The target is ribosomal protein S18 acetylase RimI from a Clostridiales bacterium.

Target sequence: MEEKFICKIASPEEMDRKWDYEIESNPSDRDNWITWKAEAISGRLSGVSLPYYGILDGNIICEATAFIRQDLLPDCRDVMDEHTAYLGAFRTVEAWRGRGYFSRLFSFMLEDLKQRGFTKFLLGVEPEETVNQSIYAHWGFTELVKSGTNTYPDGTVIRVDYYLKQ

Starting nanobody (numbered sequentially, not by an antibody scheme): QVQLVETGGGLVQAGGSLRLSCAASGNIFVLVMMGWFRQAPGKQRELVAAIFLGDLTVYADSVKGRFTISRDNTKGSVYLQMNSLKPEDTAVYYCAARDLRVRPGSGPYWGRGTQVTVSS

The predicted pose of the binder on its target:
């Protein structure tokens, strides 16, 4: 049977379906998932972000998001300009992890962003995420440009290294 | 740690108005969302209104046209103007904020809440 995997910028309808599934799949955390949905859709509609979906046989199995308004990312302003996109919100459905689908989506996203005039790409990784760091380095994210911290709502402080690809 | 402090709650008659304020402080990276949730006794906490980076807004259907959310990015503050209040708006109102680096599935930061009571 022929595999049909496509990559695209998510439509608002596709985002509605994906986020409604997340909300229903996480009933004990419904409030947060409603907020994440609203944030994602608003970012898409305002042009603050571009969510990219990988779709296999009609099923959304992976995603990545580019934040493309550098003037709204003030913590990184010293290492970003108007041609830099911040990449995050990476996810692959568990059943489809490790099969190369996310890599195909990531390449599609970078090519689409280049066509949009972005020449530099920034992402953050925790220092102890050595497997992810190696994957990102293979993709050309080899220049450490900043180190900082994230603080989660429970007070946990996580160190983050920011890598640039040109 | 991010701290959220709500003010402006109180008792008001039906048809009246209140303005809620919330100030964020602490170790903030980028606040991508600030918003208001409410919880009436015996009910689940529900979204009322949220404002996102780029000043986009979302409202619950039950408050659309009556409530207005706004933010002051320089102060890290969010406001909720509540007009034409009804008894069913009675609840504890909670400020919420999410930093860009908080991953999906993690809750936002929450304030302690402020009581709004609308008498008939």
């Amino acid at each position: 049977m022929e595999e049909k995997f496509i990559c695209k910028i998510a439509s608002p309808e596709e985002m509605d379906r994906k986020w409604d599934y997340e909300i229903e799949s996480n009933p004990s955390d419904r409030d947060n998932w409603i907020t994440w949905k609203a944030e994602a859709i608003s970012g898409r509609l305002s042009g603050v972000s571009l969510p990219y979906y990988g779709i296999l046989d009609g099923n959304i199995i992976c995603e990545a998001t580019a934040f493309i308004r550098q003037d709204l990312l003030p913590d990184c302003r010293d290492v970003m300009d108007e041609h830099t996109a911040y990449l995050g919100a990476f996810r692959t459905v568990e059943a489809w992890r490790g099969r190369g689908y996310f890599s195909r989506l990531f390449s599609f996203m970078l090519e689409d962003l280049k066509q949009r005039g972005f020449t530099k790409f920034l992402l953050g990784v925790e220092p102890e995420e050595t497997v992810n760091q190696s994957i990102y380095a293979h993709w050309g994210f080899t220049e450490l440009v900043k180190s900082g911290t994230n603080t989660y709502p429970d007070g946990t402080v996580i160190r983050v290294d920011y890598y640039l690809k040109q | 740690q991010v701290q959220l402090v709500e003010t402006g709650g109180g008792l008001v008659q039906a048809g009246g108005s209140l303005r809620l304020s919330c100030a964020a402080s602490g170790n903030i990276f980028v606040l991508v969302m600030m918003g208001w949730f409410r919880q009436a006794p015996g009910k689940q906490r529900e979204l009322v209104a949220a404002i996102f980076l780029g000043d986009l807004t979302v409202y619950a259907d039950s408050v659309k046209g009556r409530f207005t959310i706004s933010r002051d990015n320089t102060k890290g503050s969010v406001y909720l103007q509540m007009n034409s209040l009804k008894p069913e708006d009675t609840a504890v109102y909670y400020c919420a904020a999410r930093d860009l680096r908080v991953r999906p599935g993690s809750g936002p930061y929450w304030g302690r809440g402020t009581q709004v009571t609308v008498s008939s």

The structures here are computed rather than measured, so every effect on binding is a prediction.

## Step 1: G105A and Y109R

Together, G105A and Y109R in the binder's CDR3 are predicted to be deleterious. Gly105 only grazes the target, whereas Tyr109 hydrogen-bonds to the backbone of target Thr151 and rests against target Tyr152 and Pro153. Arginine lacks the flat ring that suits such neighbours, but the variant cannot be placed reliably, so the cause is uncertain. The starting design remains the running best.

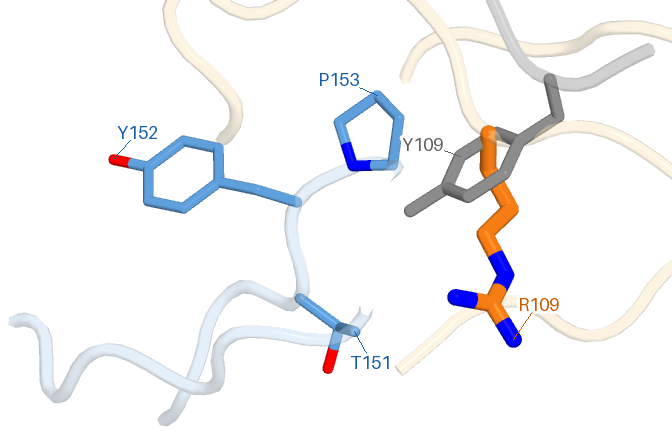
Y109R beside target Thr151, Tyr152 and Pro153, with the old side chain gray, the new one orange and target residues blue. Dashes in these pictures mark polar contacts in a single prediction; the text follows the consensus of the predictions, so the two can differ.

## Step 2: L53D and Y109I

With L53D and Y109I, the modelled interface deteriorates sharply. Leu53 in CDR2 originally touches target Leu72, and aspartate would bring a charge to that nonpolar contact. Isoleucine at binder position 109 has neither tyrosine's ring nor its hydroxyl. Either change could contribute, and no dependable binding mode emerges to distinguish them.

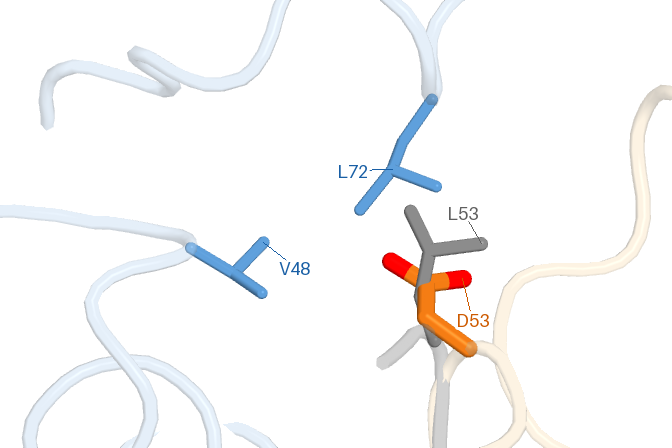
L53D near target Val48 and Leu72, with the variant laid onto the earlier design's pose.

## Step 3: V58D and G107I

The pair V58D and G107I is predicted to be strongly deleterious. Binder Val58 just reaches target Ala38 and Ser42, and binder Gly107 skims target Asn32 and Pro153. Such faint contacts do not explain why the variant has no well-defined placement. A poorly accommodated charge or reduced freedom in the CDR3 backbone are both possibilities.

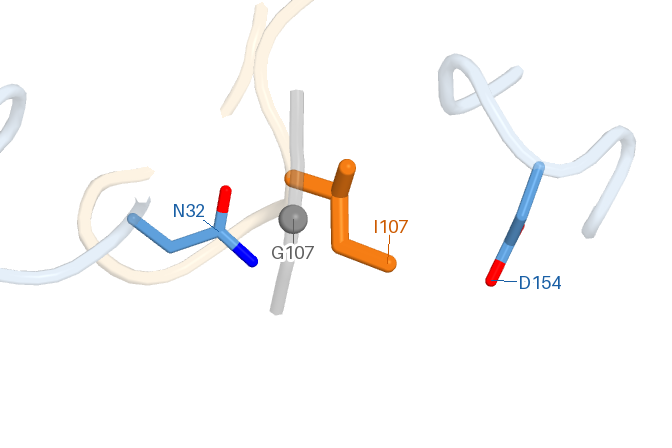
G107I with target Asn32 and Asp154.

## Step 4: N27D and G54L

The modelled interface deteriorates on introducing N27D and G54L. Asn27 in CDR1 hydrogen-bonds to target Thr151, while Asp27 finds no lasting partner. In CDR2, Gly54 brushes target Leu72, and Leu54 makes similarly light contact with target Ser46 and Arg69. Elsewhere, binder Phe29 leaves target Asp75, and binder Arg98 loses its hydrogen bond and packing with target Thr35. The variant appears to gain too little to offset these losses.

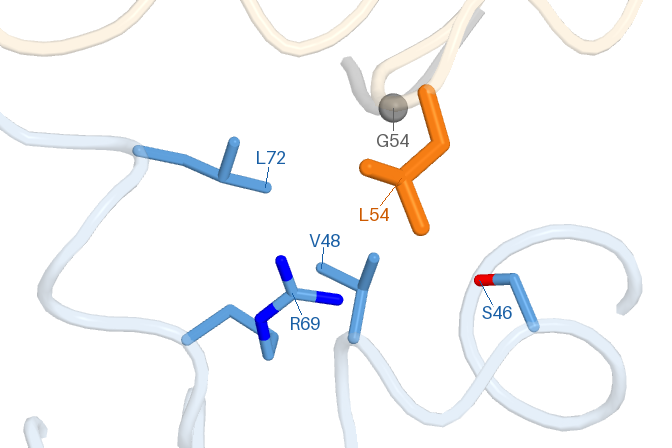
G54L among target Ser46, Val48, Arg69 and Leu72.

## Step 5: R98L and Y109N

Combining R98L with Y109N is predicted to be highly deleterious. Binder Arg98 forms a salt bridge with target Glu39, hydrogen-bonds to the backbone of target Thr35, and lies against that residue and neighbouring Trp36. Leucine can supply neither polar interaction, a plausible reason why the variant finds no convincing position. Binder Tyr109 is replaced too, however, so the arginine's share is not isolated.

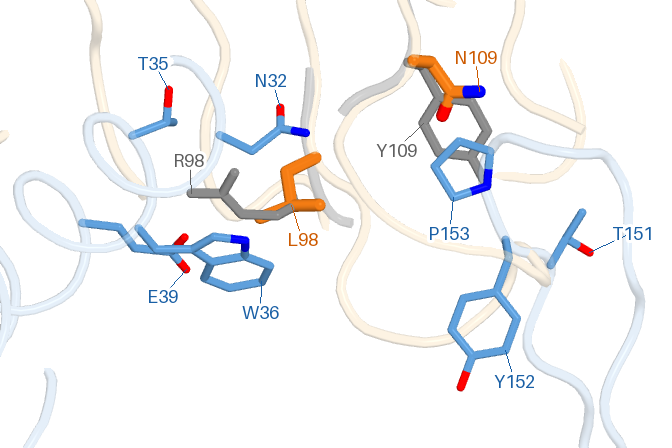
R98L and Y109N laid onto the earlier pose, near target Thr35, Trp36, Glu39 and Thr151 to Pro153.

## Step 6: N27R and F52Y

After N27R and F52Y, the modelled interface deteriorates greatly. Binder Phe52 lies along a target helix at Ala38, Glu39 and Ser42, where even an added hydroxyl might be hard to fit. Binder Asn27, the hydrogen-bond partner of target Thr151, also gives way to a longer, charged residue. The resulting complex is too uncertain to show which matters more.

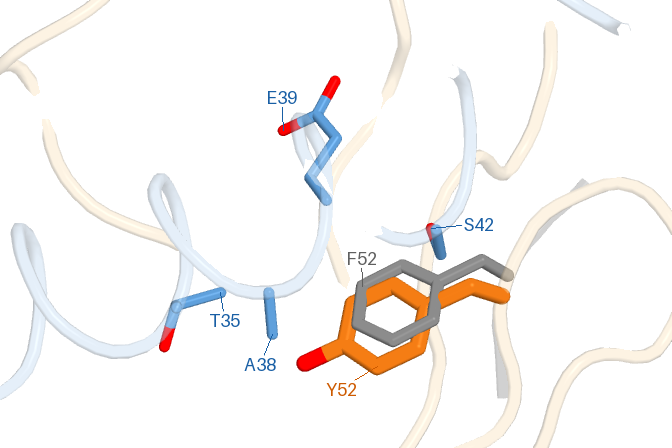
F52Y with target Thr35, Ala38, Glu39 and Ser42.

## Step 7: F52I and L56F

The CDR2 mutations F52I and L56F are predicted to be strongly deleterious. Binder Phe52 and Leu56 cover adjoining parts of the same helix, with the leucine against target Ser42 and Ser46. Both replacements are hydrophobic, yet the variant cannot be positioned with confidence. This suggests that shape matters here as well as nonpolar character.

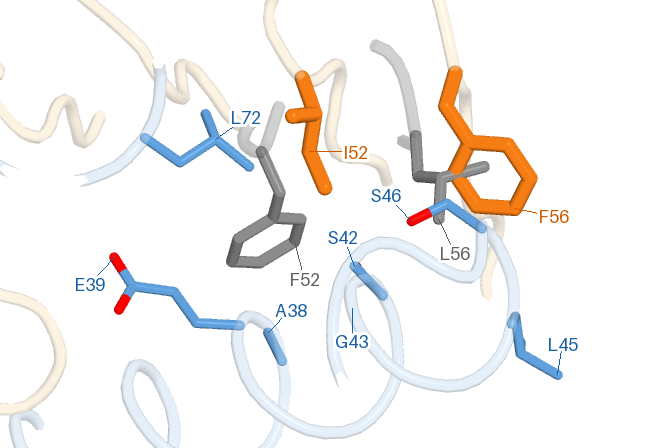
F52I and L56F near target Ala38, Glu39, Ser42, Leu45 and Ser46.

## Step 8: F52R and G54S

F52R arrives with G54S, and the modelled interface deteriorates severely. The binder's ring against target Ala38, Glu39 and Ser42 becomes a flexible, charged chain, while binder Gly54 has only a glancing contact with target Leu72 to lose. Arginine could in principle pair with the glutamate, but no trustworthy arrangement results. Loss of the ring is a plausible cause, though the serine may contribute.

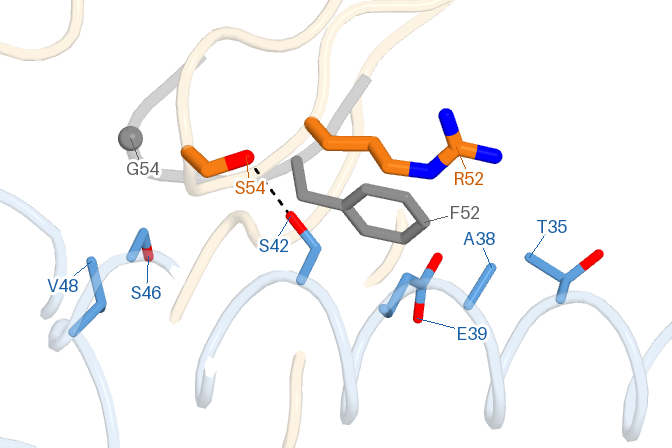
F52R and G54S near target Ala38, Glu39, Ser42, Ser46 and Val48.

## Step 9: F29S and M33F

In CDR1, F29S and M33F are jointly predicted to be deleterious. Binder Phe33 keeps the methionine's contact with target Thr35 and adds target Glu39. Binder Ser29, however, only skims target Pro74, where Phe29 leaned on target Asp75. The nanobody shifts, gaining some contacts but losing the hydrogen bond from its Arg98 to target Thr35 and the packing of its Leu100 against target Phe67. The losses seem to outweigh the gains.

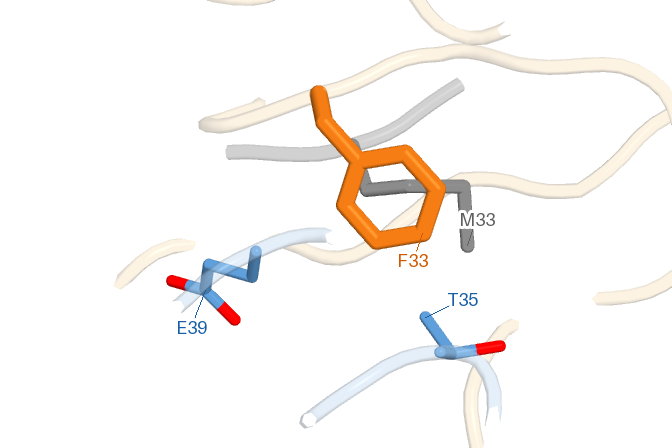
M33F beside target Thr35 and Glu39.

## Step 10: G54L and V102I

With G54L and V102I, the modelled interface improves. Binder Leu54 settles against target Val48 and Leu72, a nonpolar patch that glycine hardly reached. Binder Ile102 meets target Tyr152, whereas the valine met target Trp36. Added hydrophobic burial probably helps, but G54L also appears in step 4, where it misses this patch, so its value may depend on the accompanying mutation. Both mutations enter the running best.

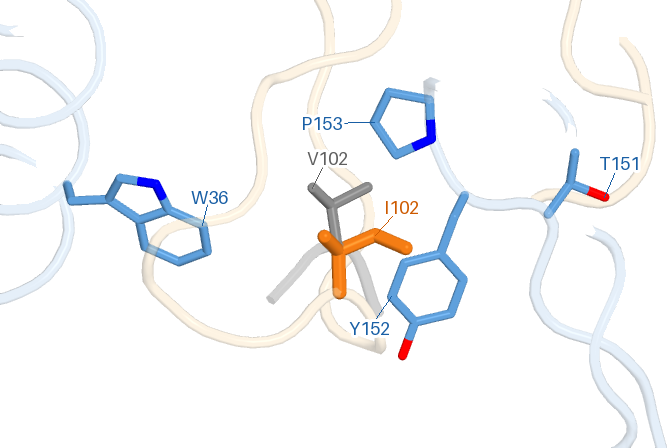
V102I with target Trp36, Thr151, Tyr152 and Pro153.

## Step 11: F52A and R103H

Making F52A and R103H is predicted to be highly deleterious. In the running best, binder Phe52 covers target Thr35, Ala38 and Glu39, and binder Arg103 forms salt bridges with target Glu126 and Glu129. Alanine removes most of the packing surface, and histidine is shorter than arginine and largely uncharged. Either loss could explain why the variant has no reliable placement.

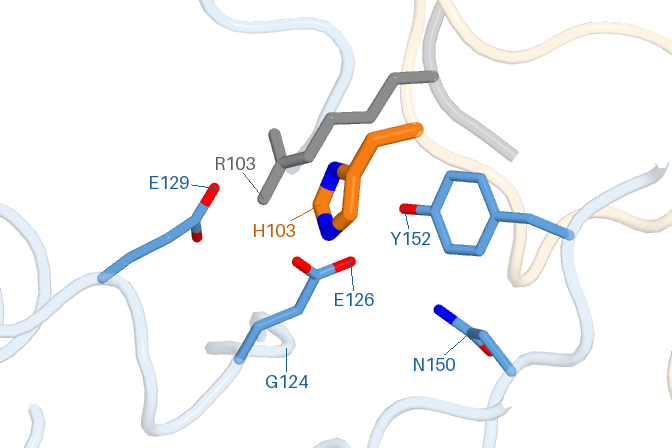
R103H laid onto the earlier pose, near target Glu126, Glu129, Asn150 and Tyr152.

## Step 12: N27L and Y109S

N27L plus Y109S is predicted to be neutral. Binder Asn27 gives up hydrogen bonding to target Thr149, binder Tyr109 gives up target Thr151 and Pro153, and neither replacement holds a steady contact. The nanobody moves, bringing its Leu53 against target Ser42 and its Leu54 against target Leu45, which may compensate. Both original side chains thus appear dispensable in this background. Neither mutation is carried forward.

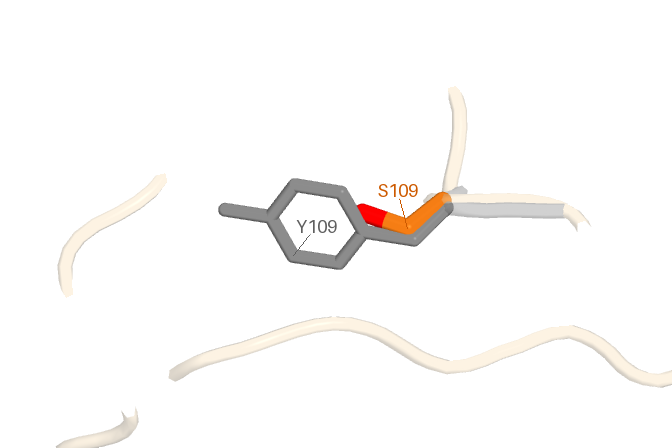
Y109S, with the old binder laid onto the new pose and no target residue close enough to draw.

## Step 13: F29R and L53F

Under F29R and L53F, the modelled interface deteriorates. Binder Arg29 gains a salt bridge to target Asp75, but replaces a ring that spans target Leu73, Asp75 and Cys76. Binder Phe53 meets target Leu72 more fully than the leucine did. As the pose changes, binder Val30 also parts from target Leu73. One ion pair may be a poor exchange for broader packing along this loop.

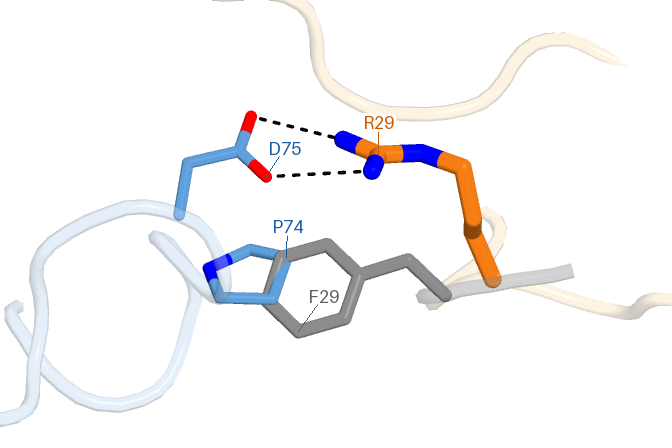
F29R by target Pro74 and Asp75, with the old binder laid onto the new pose.

## Step 14: M33Y and L54M

M33Y and L54M together are predicted to be strongly deleterious. Binder Met33 sits at the edge of contact with target Thr35 and Glu39, where a rigid tyrosine might crowd the helix. At binder position 54, flexible methionine might fit target Val48 and Leu72 less well than leucine. Both ideas remain conjecture, because the variant's position is unresolved.

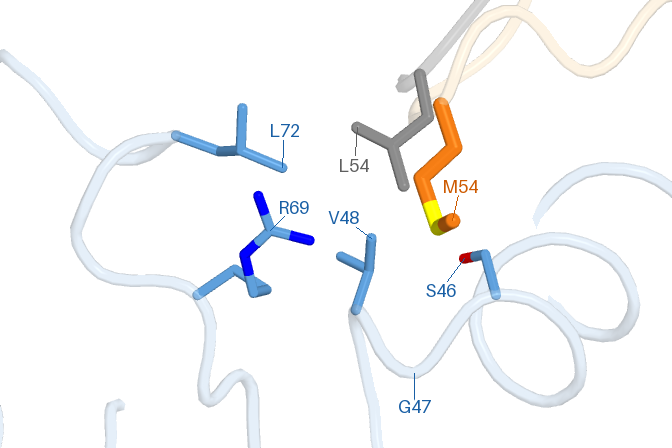
L54M laid onto the earlier pose, near target Ser46, Val48, Arg69 and Leu72.

## Step 15: R101Y and P104S

The CDR3 pair R101Y and P104S is predicted to be beneficial. Binder Arg101 hydrogen-bonds to target Thr149 and Asn150. The tyrosine instead nestles among target Gly124, Glu126, Val160 and Tyr162 and hydrogen-bonds to the glutamate, a mixed environment that seems to suit a ring with a polar tip. Binder Ser104 touches target Trp36 and Ala89 more lightly than proline did, but may free the loop to rearrange. Their contributions cannot be separated, and both join the running best.

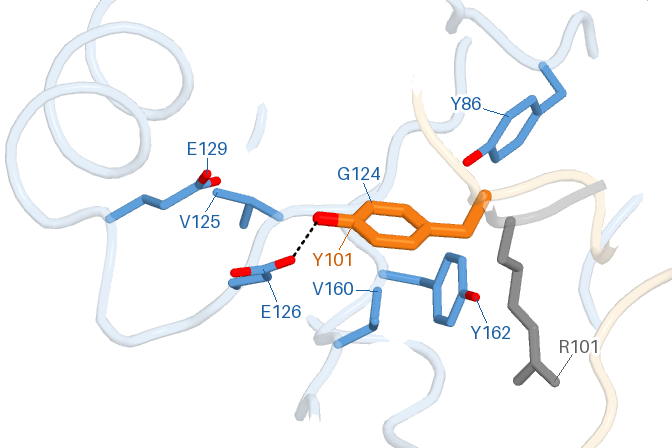
R101Y among target Gly124, Glu126, Val160 and Tyr162.

## Step 16: Y101R and P108A

When the reversion Y101R is paired with P108A, the modelled interface deteriorates sharply. The restored arginine holds no consistent contact, forfeiting the tyrosine's packing and its hydrogen bond to target Glu126. Binder position 108 merely trades a faint contact with target Asn32 for one with target Pro153. The nanobody shifts, and its Gln1 and Phe29 lose contacts too. Removal of the tyrosine looks the likelier cause.

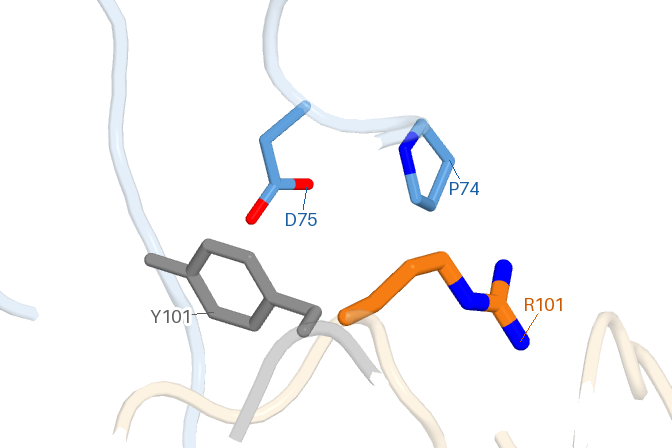
Y101R near target Pro74 and Asp75, with the old binder laid onto the new pose.

## Step 17: G105P and P108A

When G105P is paired with P108A, the modelled interface improves. Binder Gly105 has a backbone hydrogen bond to target Asn32, whereas Pro105 rests against target Trp36. Proline rings suit aromatic surfaces and can also stiffen a loop. Binder Ala108 again only grazes target Pro153. The nanobody repositions, setting its Leu53 against target Ser42 and Ser46 and its Leu54 against target Leu45, while its Phe29 leaves target Val79 and Tyr86.

Both mutations are kept. Since P108A is shared with step 16, the opposite outcomes point to its partners as the deciding changes.

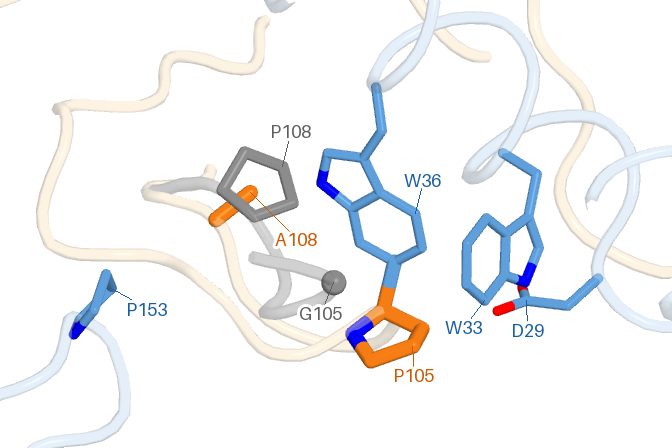
G105P and P108A near target Asp29, Trp33, Trp36 and Pro153, with the old binder laid onto the new pose.

## Step 18: L56V and L100I

L56V with L100I is predicted to be strongly deleterious. Binder Val56 keeps the leucine's contact with target Ser42 but not with target Ala38. Binder Ile100 stays on target Phe67, but exchanges target Val48 and Leu72 for Leu73. The pose shifts, and binder Arg98 loses its packing and backbone hydrogen bond at target Thr35. Both new side chains branch closer to the backbone, so leucine's shape may matter at one or both sites. The running best is unchanged.

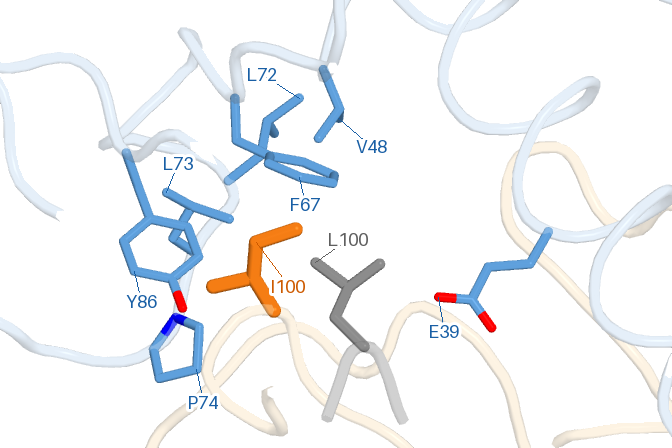
L100I among target Val48, Phe67, Leu72 and Leu73.

## The resulting design

The best design overall comes from step 17 and carries G54L, R101Y, V102I, P104S, G105P and P108A. Its interface is modelled with confidence and is predicted to be far better than the starting one.

Final sequence: QVQLVETGGGLVQAGGSLRLSCAASGNIFVLVMMGWFRQAPGKQRELVAAIFLLDLTVYADSVKGRFTISRDNTKGSVYLQMNSLKPEDTAVYYCAARDLYIRSPSGAYWGRGTQVTVSS

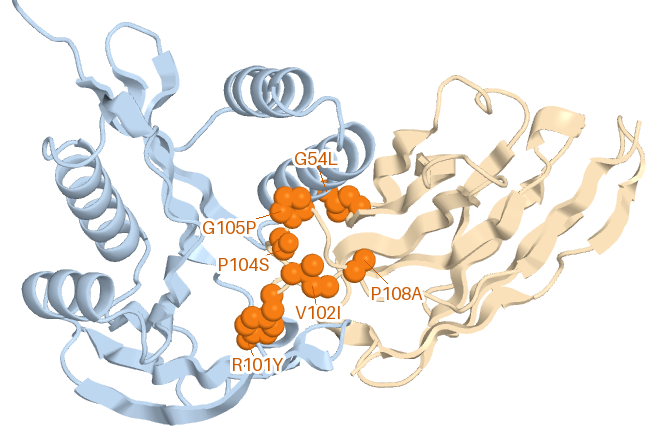
The whole final complex, with the target pale blue, the binder pale orange and side chains that differ from the start as orange spheres.

## What RimI wants from a binder

The predictions favor a hydrophobic CDR2 along the target's helical face from Thr35 to Ser46, with phenylalanine at binder position 52 and leucines at 53, 54 and 56. In CDR3, they favor Arg98 for its salt bridge to target Glu39 and hydrogen bonding to target Thr35, and Leu100 for the nonpolar patch of target Val48, Phe67 and Leu72. Binder Pro105 covers target Trp36, and binder Ile102 meets target Pro153. Tyrosine is favored over arginine at binder position 101, although its site depends on the pose: it ends up against target Leu73, Pro74 and Asp75.

The predictions argue against replacing binder Phe52, putting charges into the CDR2 contact surface, or pulling binder Arg98 away from target Thr35. Even conservative hydrophobic swaps can be costly, whereas binder Asn27 and Tyr109 are replaceable in at least one background. Because the mutations all come in pairs, these preferences for individual positions remain inferences.